User: The target is a DUF4431 domain-containing protein from Enterobacteriaceae.

Target sequence: MKKIIYLLLLASFHTFAMGENIYDYKNLIGYTVIAVSKIDGNFDGCDYRKPIVLENDMVLRCSSLDFGYAYYPMVVVLSKDMGKGYSIKTIIDNKVYDMEPILKSNKRH

Starting minibinder: MTKEELKALAKELHKQSEEYEQSGGDDNDELLELYIANLPKFLEEAKKLAKKGDINFDFDFDQ

Predicted starting complex, target first:
């Protein structure tokens, strides 16, 4: 049984080289888009616990130091269910930022 | 793309993420490629809606 070349041919084009601009998006698999909103103003990157106030009244807090700049940017909010709470990430101007986890909210609406 | 179509794409991304997580994340190349292809598309279409001023919507998948 020496036809291993079949397997190599079958696997040869399932992977494509990704650009650096989407490399952070691979790390978002397992996360789900939960909101799309925007910042009413300039975004100057993240600092630990910096509040990010979105127009949909969502308030997130950065969990890392990240440099970035965006003018009135769209913000995509993503979450991953970790059991007792949610791991939160955002995409702002094509860059992924880490946010502090949040506890599951009650149903007030 | 309409707002409703964008929400449908987000739901598809949600299903892909859940299926990937249920597989244990062990190199399901097809799901990974679909997610990586669809997420940038979602972002581009969301930007188009944001430019029209038709943005700010939520999804609730925490069932």
């Amino acid at each position: 049984m020496k036809k291993i070349i079949y397997l190599l041919l079958l696997a040869s084009f399932h992977t494509f080289a990704m650009g650096e601009n989407i490399y952070d998006y691979k790390n978002l698999i397992g996360y789900t888009v939960i909101a799309v909103s925007k910042i009413d103003g300039n975004f100057d990157g993240c600092d630990y616990r910096k509040p990010i106030v979105l127009e949909n009244d969502m308030v997130l807090r950065c969990s890392s130091l990240d440099f970035g700049y965006a003018y009135y940017p769209m913000v995509v909010v993503l979450s991953k269910d970790m059991g007792k709470g949610y791991s939160i990430k955002t995409i702002i101007d094509n860059k992924v930022y880490d946010m502090e986890p949040i506890l599951k909210s009650n149903k007030r609406h | 793309m309409t707002k409703e179509e964008l929400k449908a794409l987000a739901k598809e991304l949600h299903k892909q993420s859940e299926e990937y997580e249920q597989s244990g994340g062990d190199d399901n190349d097809e799901l990974l490629e679909l997610y990586i292809a669809n997420l940038p598309k979602f972002l581009e279409e969301a930007k188009k809606l944001a430019k029209k001023g038709d943005i700010n919507f939520d999804f609730d998948f925490d069932q």

How does this 63-residue binder sit?

Reply: Its first helix lies against target residues 29–32, its second covers a hydrophobic patch including target Tyr25, Val33 and Val76, and a short strand pairs with target Ile34 and Val36. All structures and binding outcomes here are computed, not measured. Substituted residues are the binder's, and their contact partners are the target's. The parent is the best design so far.

User: Tyr35 hydrogen-bonds to the Leu28 and Tyr31 backbones, Ile55 touches Val36 and Lys38, and Asn56 bonds to Val36 and Ser37. How would you categorise Tyr35Phe/Ile55Thr/Asn56Thr?

Reply: Affinity-neutral in the prediction, so the parent stays. Phe35 keeps nonpolar contact with Leu28 and Ile29, Thr55 only grazes the target, and Thr56 still meets Ser37. The lost hydrogen bonds seem dispensable in this combination.

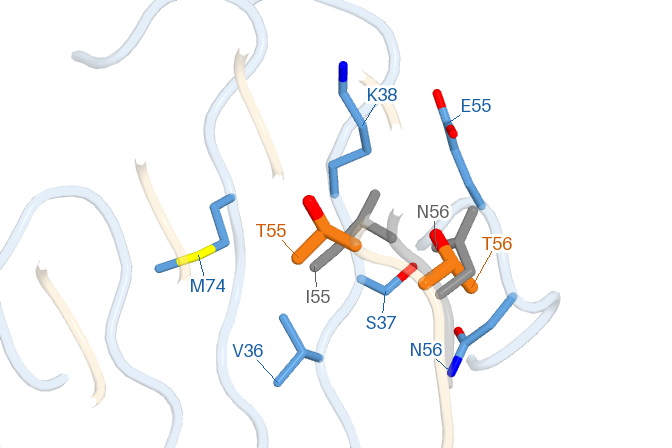
Asn56Thr and Ile55Thr near target Val36, Ser37 and Lys38, with old side chains gray, new ones orange and target residues blue. Here and below, any dashes link polar atoms that lie close in one sampled model; the text counts only contacts that most of the models share.

User: His14 bonds to Thr32, Phe42 covers Val33, Val36 and Val76, and Phe59 lies along residues 33–35. Does His14Phe/Phe42Asn/Phe59Asn improve recognition?

Reply: No, predicted recognition worsens sharply, and no reliable pose emerges. Replacing aromatic rings with small amides probably leaves hydrophobic surface poorly covered.

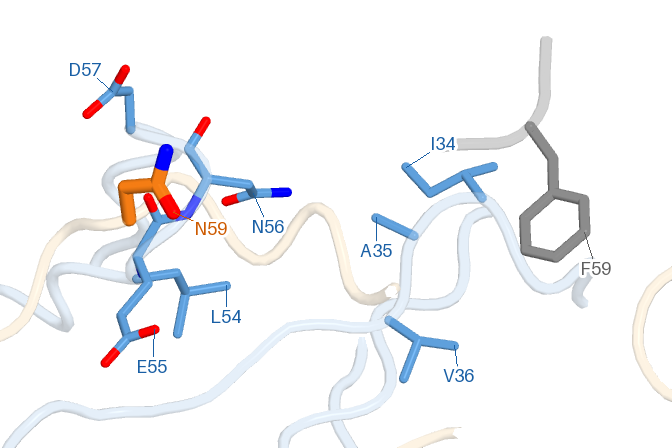
Phe59Asn overlaid on the parent's pose, near target Ile34, Ala35 and Val36.

User: Ser17 meets Gly30 and Tyr31, Leu32 touches Lys26 and Ile29, and Lys47 contacts Met74 and Asn94. Where does Ser17His/Leu32Tyr/Lys47Met rank?

Reply: Far below the parent in modelled binding, with no dependable placement. The larger rings might crowd the target's loop around Gly30.

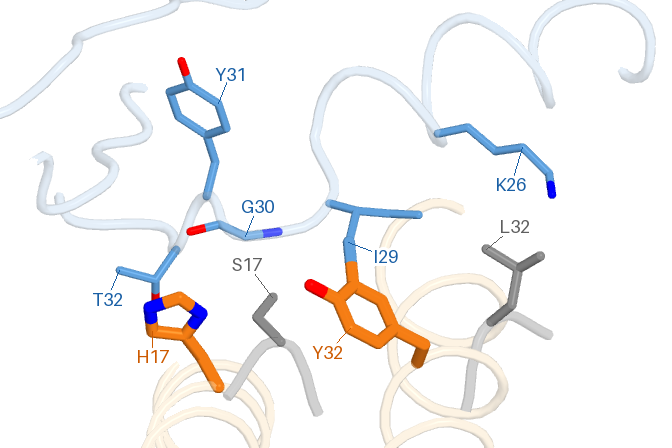
Ser17His and Leu32Tyr near target Lys26, Ile29 and Gly30.

User: Leu39 nestles against Tyr25, Leu28 and Ile91, near the valines under Phe42. With Ser17 changed too, what category fits Ser17Asp/Leu39Tyr/Phe42Tyr?

Reply: Strongly affinity-reducing, by prediction, and the docking becomes uncertain. Burying hydroxyls or a charge without partners could be costly.

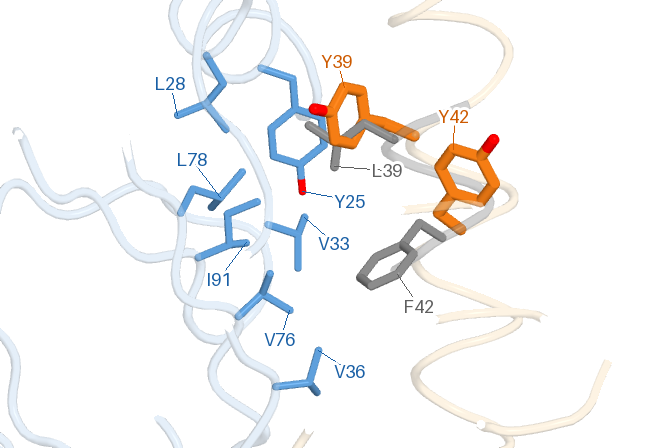
Leu39Tyr and Phe42Tyr overlaid on the parent's pose, near target Tyr25, Val33 and Val76.

User: Leu31 brushes Ile29, Glu33 has no lasting contact, and Phe42 spans the valines. Does Leu31Val/Glu33Arg/Phe42Leu help recognition?

Reply: No, computed recognition worsens. Val31 and Arg33 make no stable contact, Leu42 only skims Val33, and the binder shifts. Leucine may fill this patch less fully.

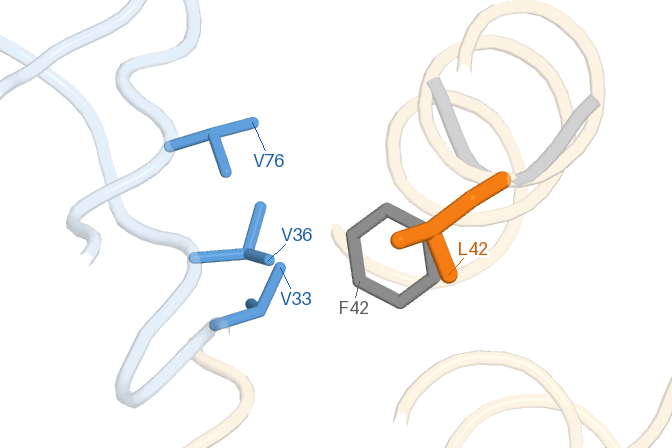
Phe42Leu beside target Val33, Val36 and Val76.

User: Tyr35 lies on Leu28 and Ile29, Ala46 touches Met74, and Phe57 pairs with Val36. How does Tyr35Met/Ala46Phe/Phe57Val rank?

Reply: Far below the parent in predicted binding, without a trustworthy pose. Position 46 may lack room for a ring, though the other substitutions could also contribute.

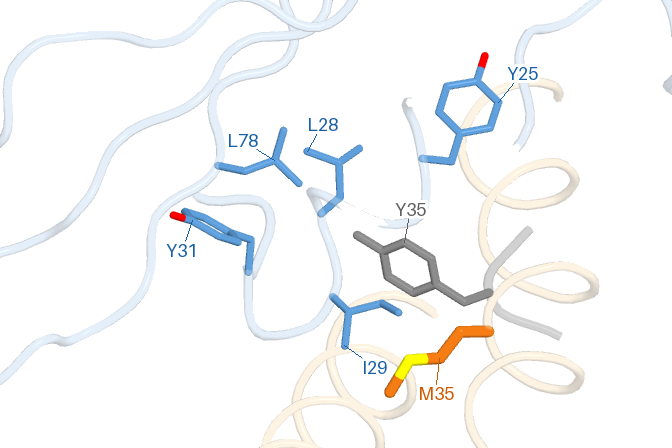
Tyr35Met near target Leu28, Ile29 and Tyr31.

User: Lys47 bonds to Asn94, Phe59 covers residues 33–35, and Phe61 touches Thr32. How is Lys47Tyr/Phe59Tyr/Phe61Ile classed?

Reply: As affinity-reducing in the model. Tyr47 retains only Met74, Tyr59 only Ile34, and Ile61 moves to Ile34 and Tyr86. The pose shifts, and reduced packing along the target strand may explain the loss.

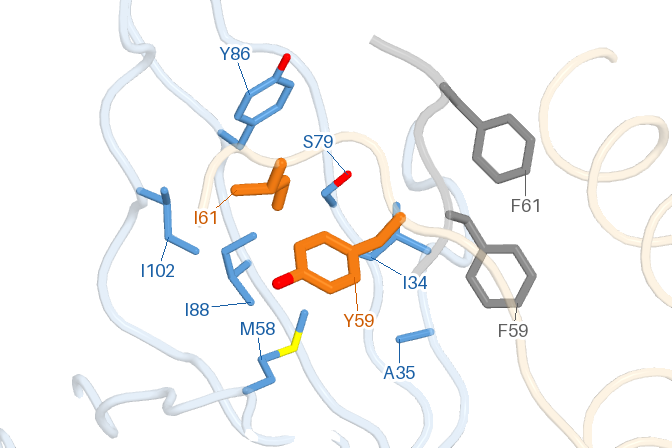
Phe59Tyr and Phe61Ile near target Ile34, Ala35 and Tyr86.

User: Leu39 and Phe59 cover hydrophobic patches, while Phe61 rests on Thr32. Is recognition better with Leu39Asn/Phe59Ser/Phe61Tyr?

Reply: No, it is predicted to be much worse, with no convincing complex. Small polar residues probably cannot replace the nonpolar packing in the helix and strand.

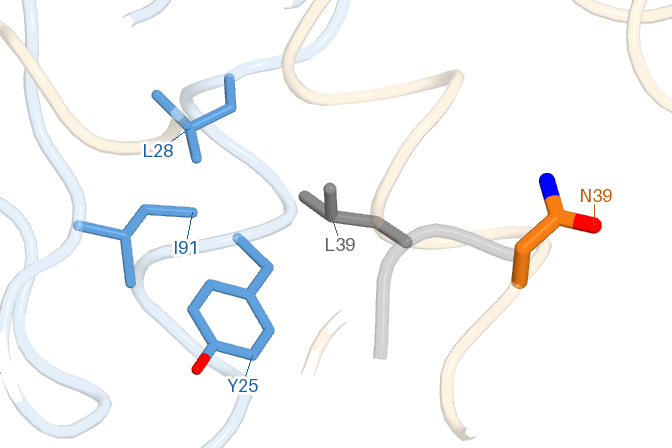
Leu39Asn overlaid on the parent's pose, near target Tyr25, Leu28 and Ile91.

User: Pro40 touches Tyr25, Ala50 scarcely reaches Met74, and Phe57 sits on Val36. Where does Pro40Glu/Ala50Phe/Phe57Ile fall?

Reply: Above the parent in predicted binding, so all three substitutions carry forward. Glu40 still meets Tyr25, and Ile57 keeps the backbone bond to Val36. Phe50 reaches Lys38, Pro73 and Met74, plausibly covering surface that alanine leaves open. Removing a helix proline may also help.

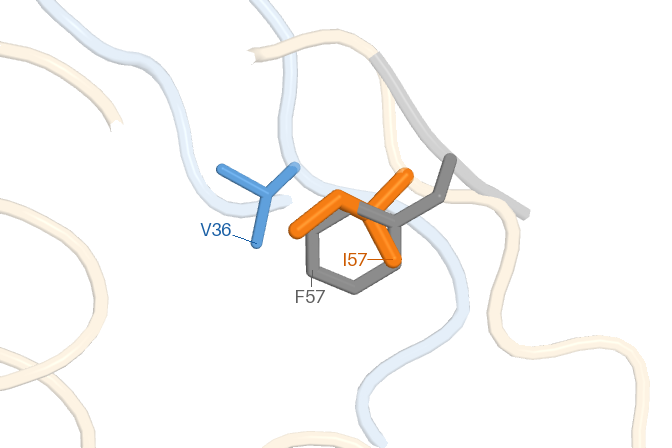
Phe57Ile beside target Val36.

User: Ile55 now touches Val36 and Ser37, Phe61 touches Thr32, and Asp62 has no regular partner. Categorise Ile55Thr/Phe61Pro/Asp62Ser.

Reply: Strongly affinity-enhancing, as computed, making this the new parent. Thr55 rests against Lys38 and hydrogen-bonds to target Glu55, as does binder Asn56. Pro61 grazes Ile34, and Ser62 stays free. The polar network probably helps, although Ile55Thr forms no such bond in the first variant, so context seems to matter.

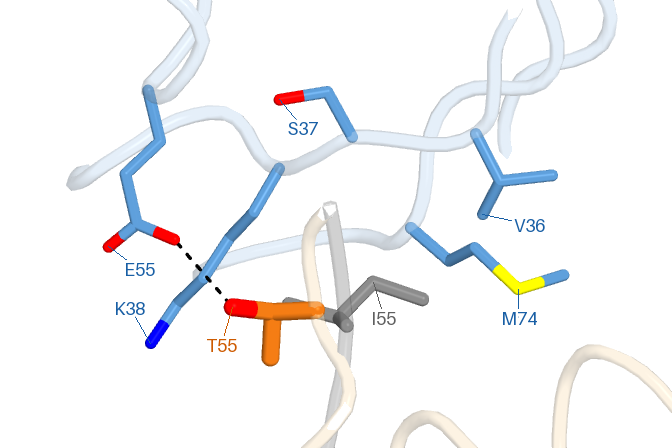
Ile55Thr near target Lys38 and Glu55.

User: Phe50 covers Lys38, Pro73 and Met74, while Asp58 and Pro61 brush Ile34. Does Phe50Leu/Asp58Lys/Pro61Thr improve recognition?

Reply: No, modelled recognition declines. Leu50 touches Val36 and Met74, Thr61 meets Ile34, and Lys58 stays marginal. The bonds to target Glu55 disappear, suggesting that the ring may support the neighbouring binder loop.

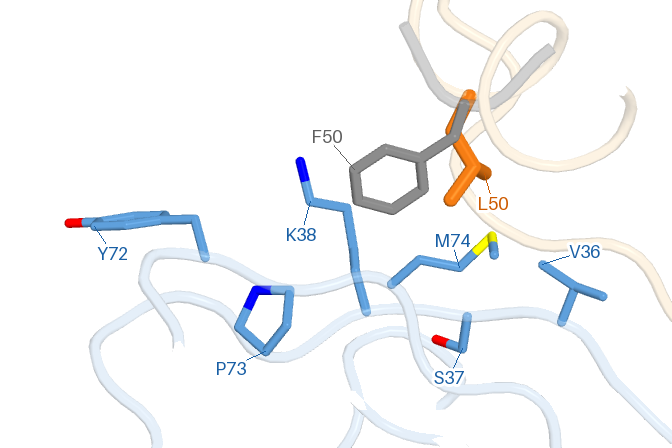
Phe50Leu near target Val36, Lys38, Pro73 and Met74.

User: Phe42 covers the valines, Thr55 bonds to Glu55, and Ile57 pairs with Val36. How does Phe42Leu/Thr55Arg/Ile57Glu compare?

Reply: Its expected binding is far below the parent's. Leu42 hardly reaches Val76, while Arg55 and Glu57 disengage. Losing strand pairing and the polar network together probably explains much of the drop.

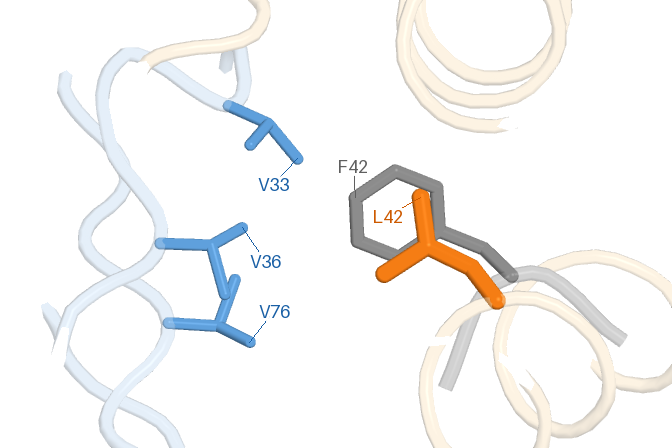
Phe42Leu near target Val33, Val36 and Val76.

User: Glu40 lightly touches Met18 and Tyr25, Phe42 sits on the valines, and Lys47 meets Met74. What class is Glu40Arg/Phe42Ser/Lys47Glu?

Reply: Strongly affinity-reducing in the prediction. Arg40 lies on Tyr25 and Glu47 keeps Met74, but Ser42 merely grazes Val33, and binder His14 leaves Thr32. Serine is probably too small and polar here.

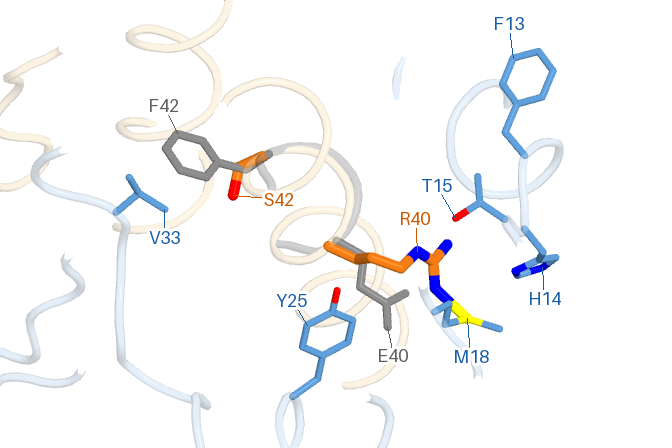
Glu40Arg and Phe42Ser, with the old binder overlaid on the new pose, near target Met18, Tyr25 and Val33.

User: Glu21 touches Ile29, Ile36 meets Ile22 and Tyr25, and Phe42 covers the valines. Does Glu21Asp/Ile36Leu/Phe42Leu aid recognition?

Reply: No, predicted recognition is about unchanged, and the parent stays. Asp21 forms a salt bridge with Lys80, Leu36 touches Tyr25 and Lys26, and Leu42 keeps Val33. Leucine at 42 can thus be tolerated, perhaps through compensation elsewhere.

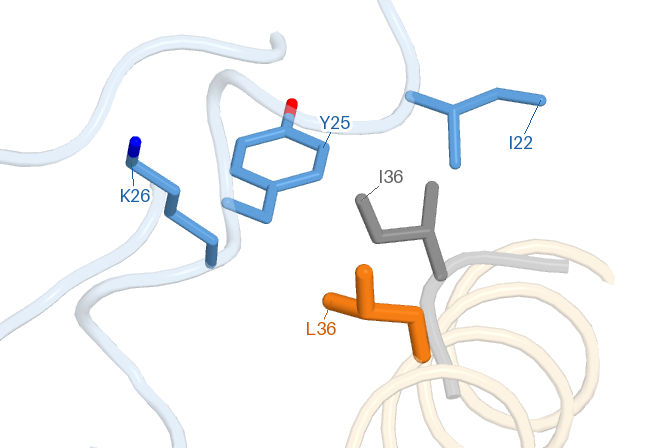
Ile36Leu near target Ile22, Tyr25 and Lys26.

User: Leu32 contacts Lys26 and Ile29, Leu39 contacts Tyr25, and Lys47 contacts Met74. Where does Leu32Val/Leu39Asp/Lys47Ile stand?

Reply: Far below the parent in computed binding, with no settled pose. A carboxylate on the hydrophobic face at 39 is a likely contributor.

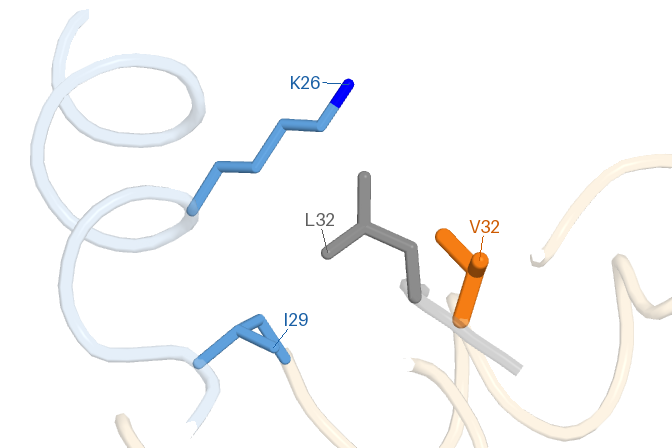
Leu32Val overlaid on the parent's pose, near target Lys26 and Ile29.

User: Glu12 and Glu30 make no persistent contact, and Asp58 skims Ile34. Categorise Glu12Val/Glu30Arg/Asp58Glu.

Reply: Predicted to be affinity-enhancing, so it becomes the parent. Val12 and Arg30 remain off the interface, Glu58 still skims Ile34, and binder Pro61 gains Thr32. These contacts do not clearly explain the gain.

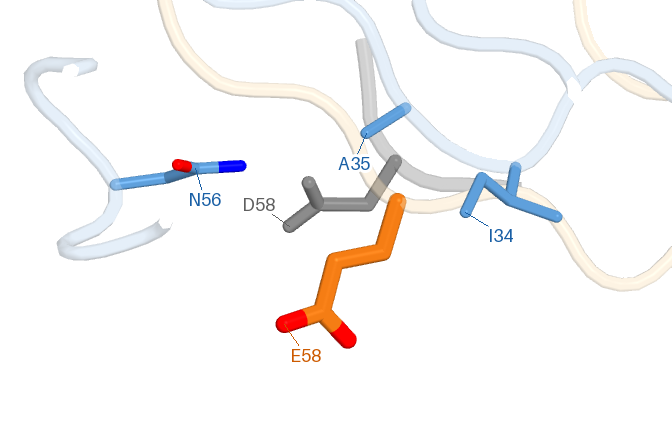
Asp58Glu near target Ile34, Ala35 and Asn56.

User: Lys47 touches Met74, Thr55 bonds to Glu55, and Ile57 pairs with Val36. Does Lys47Met/Thr55Tyr/Ile57Gln give better recognition?

Reply: No, modelled recognition worsens greatly. Met47 and Gln57 retain those contacts, and Tyr55 lies against Lys38 and Glu55. However, binder residues 55 and 56 lose their hydrogen bonds to Glu55, perhaps because tyrosine is too bulky.

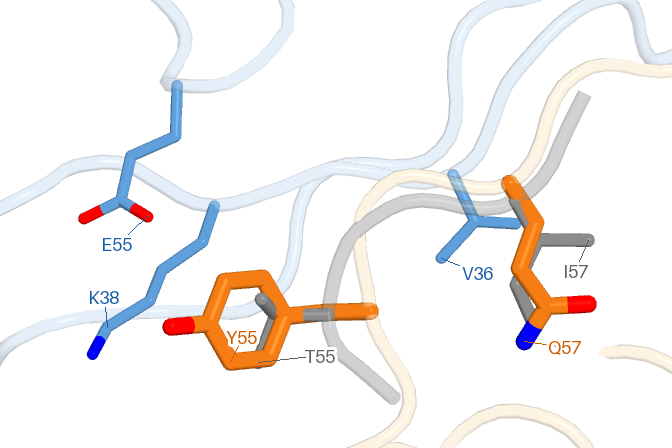
Thr55Tyr and Ile57Gln near target Val36, Lys38 and Glu55.

User: Ser17 bonds to the Gly30 backbone, Leu43 touches Tyr25 and Ile91, and Lys47 meets Met74. How does Ser17Ala/Leu43Tyr/Lys47Leu rank?

Reply: Level with the parent in predicted binding, so it is not kept. Ala17 touches Gly30, and Leu47 keeps Met74. Tyr43 reaches Met74, Val76 and Ile91 and bonds to the Asn94 backbone, but leaves Tyr25, possibly an even trade.

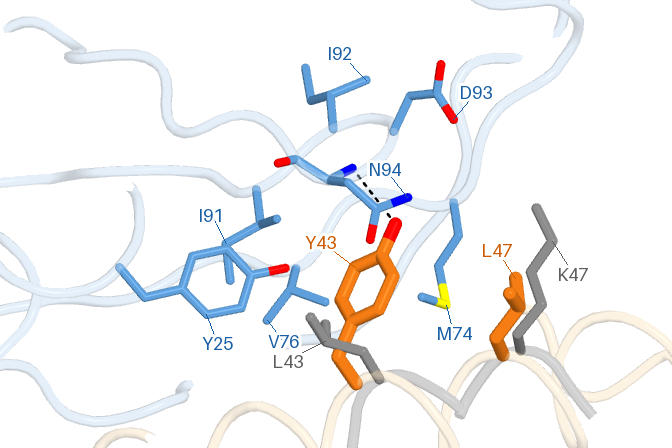
Leu43Tyr and Lys47Leu near target Met74, Ile91 and Asn94.

User: Which design is best overall?

Reply: The one carrying Glu12Val/Glu30Arg/Pro40Glu/Ala50Phe/Ile55Thr/Phe57Ile/Asp58Glu/Phe61Pro/Asp62Ser. It has a confidently modelled interface and is predicted to bind far better than the start.

Final sequence: MTKEELKALAKVLHKQSEEYEQSGGDDNDRLLELYIANLEKFLEEAKKLFKKGDTNIEFDPSQ

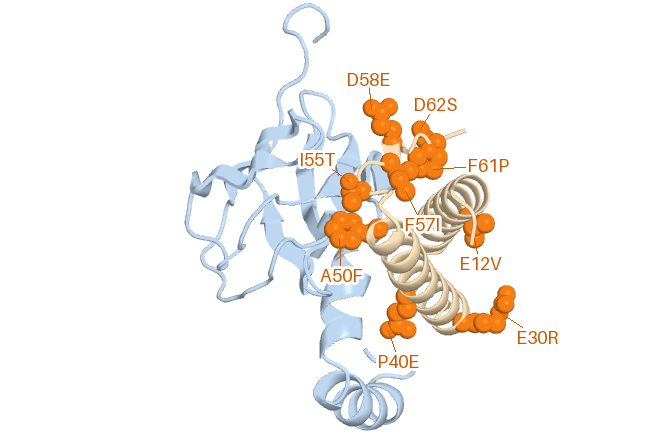
The final complex, target pale blue and binder pale orange, with side chains that differ from the start as orange spheres.

User: What does this target want from a binder?

Reply: Every variant combines substitutions, so individual preferences are inferred. The predictions favor a hydrophobic helix face, with binder Leu39 and Leu43 on target Tyr25, Phe42 over the valines, and Phe50 against Pro73 and Met74. They also favor a nonpolar strand, with Ile57 paired to target Val36 and Phe59 along residues 33–36. Between helix and strand, small polar residues, Thr55 and Asn56, suit target Glu55.

They disfavor variants with polar or charged residues at binder positions 39, 42, 57 and 59, or long, bulky side chains at 55.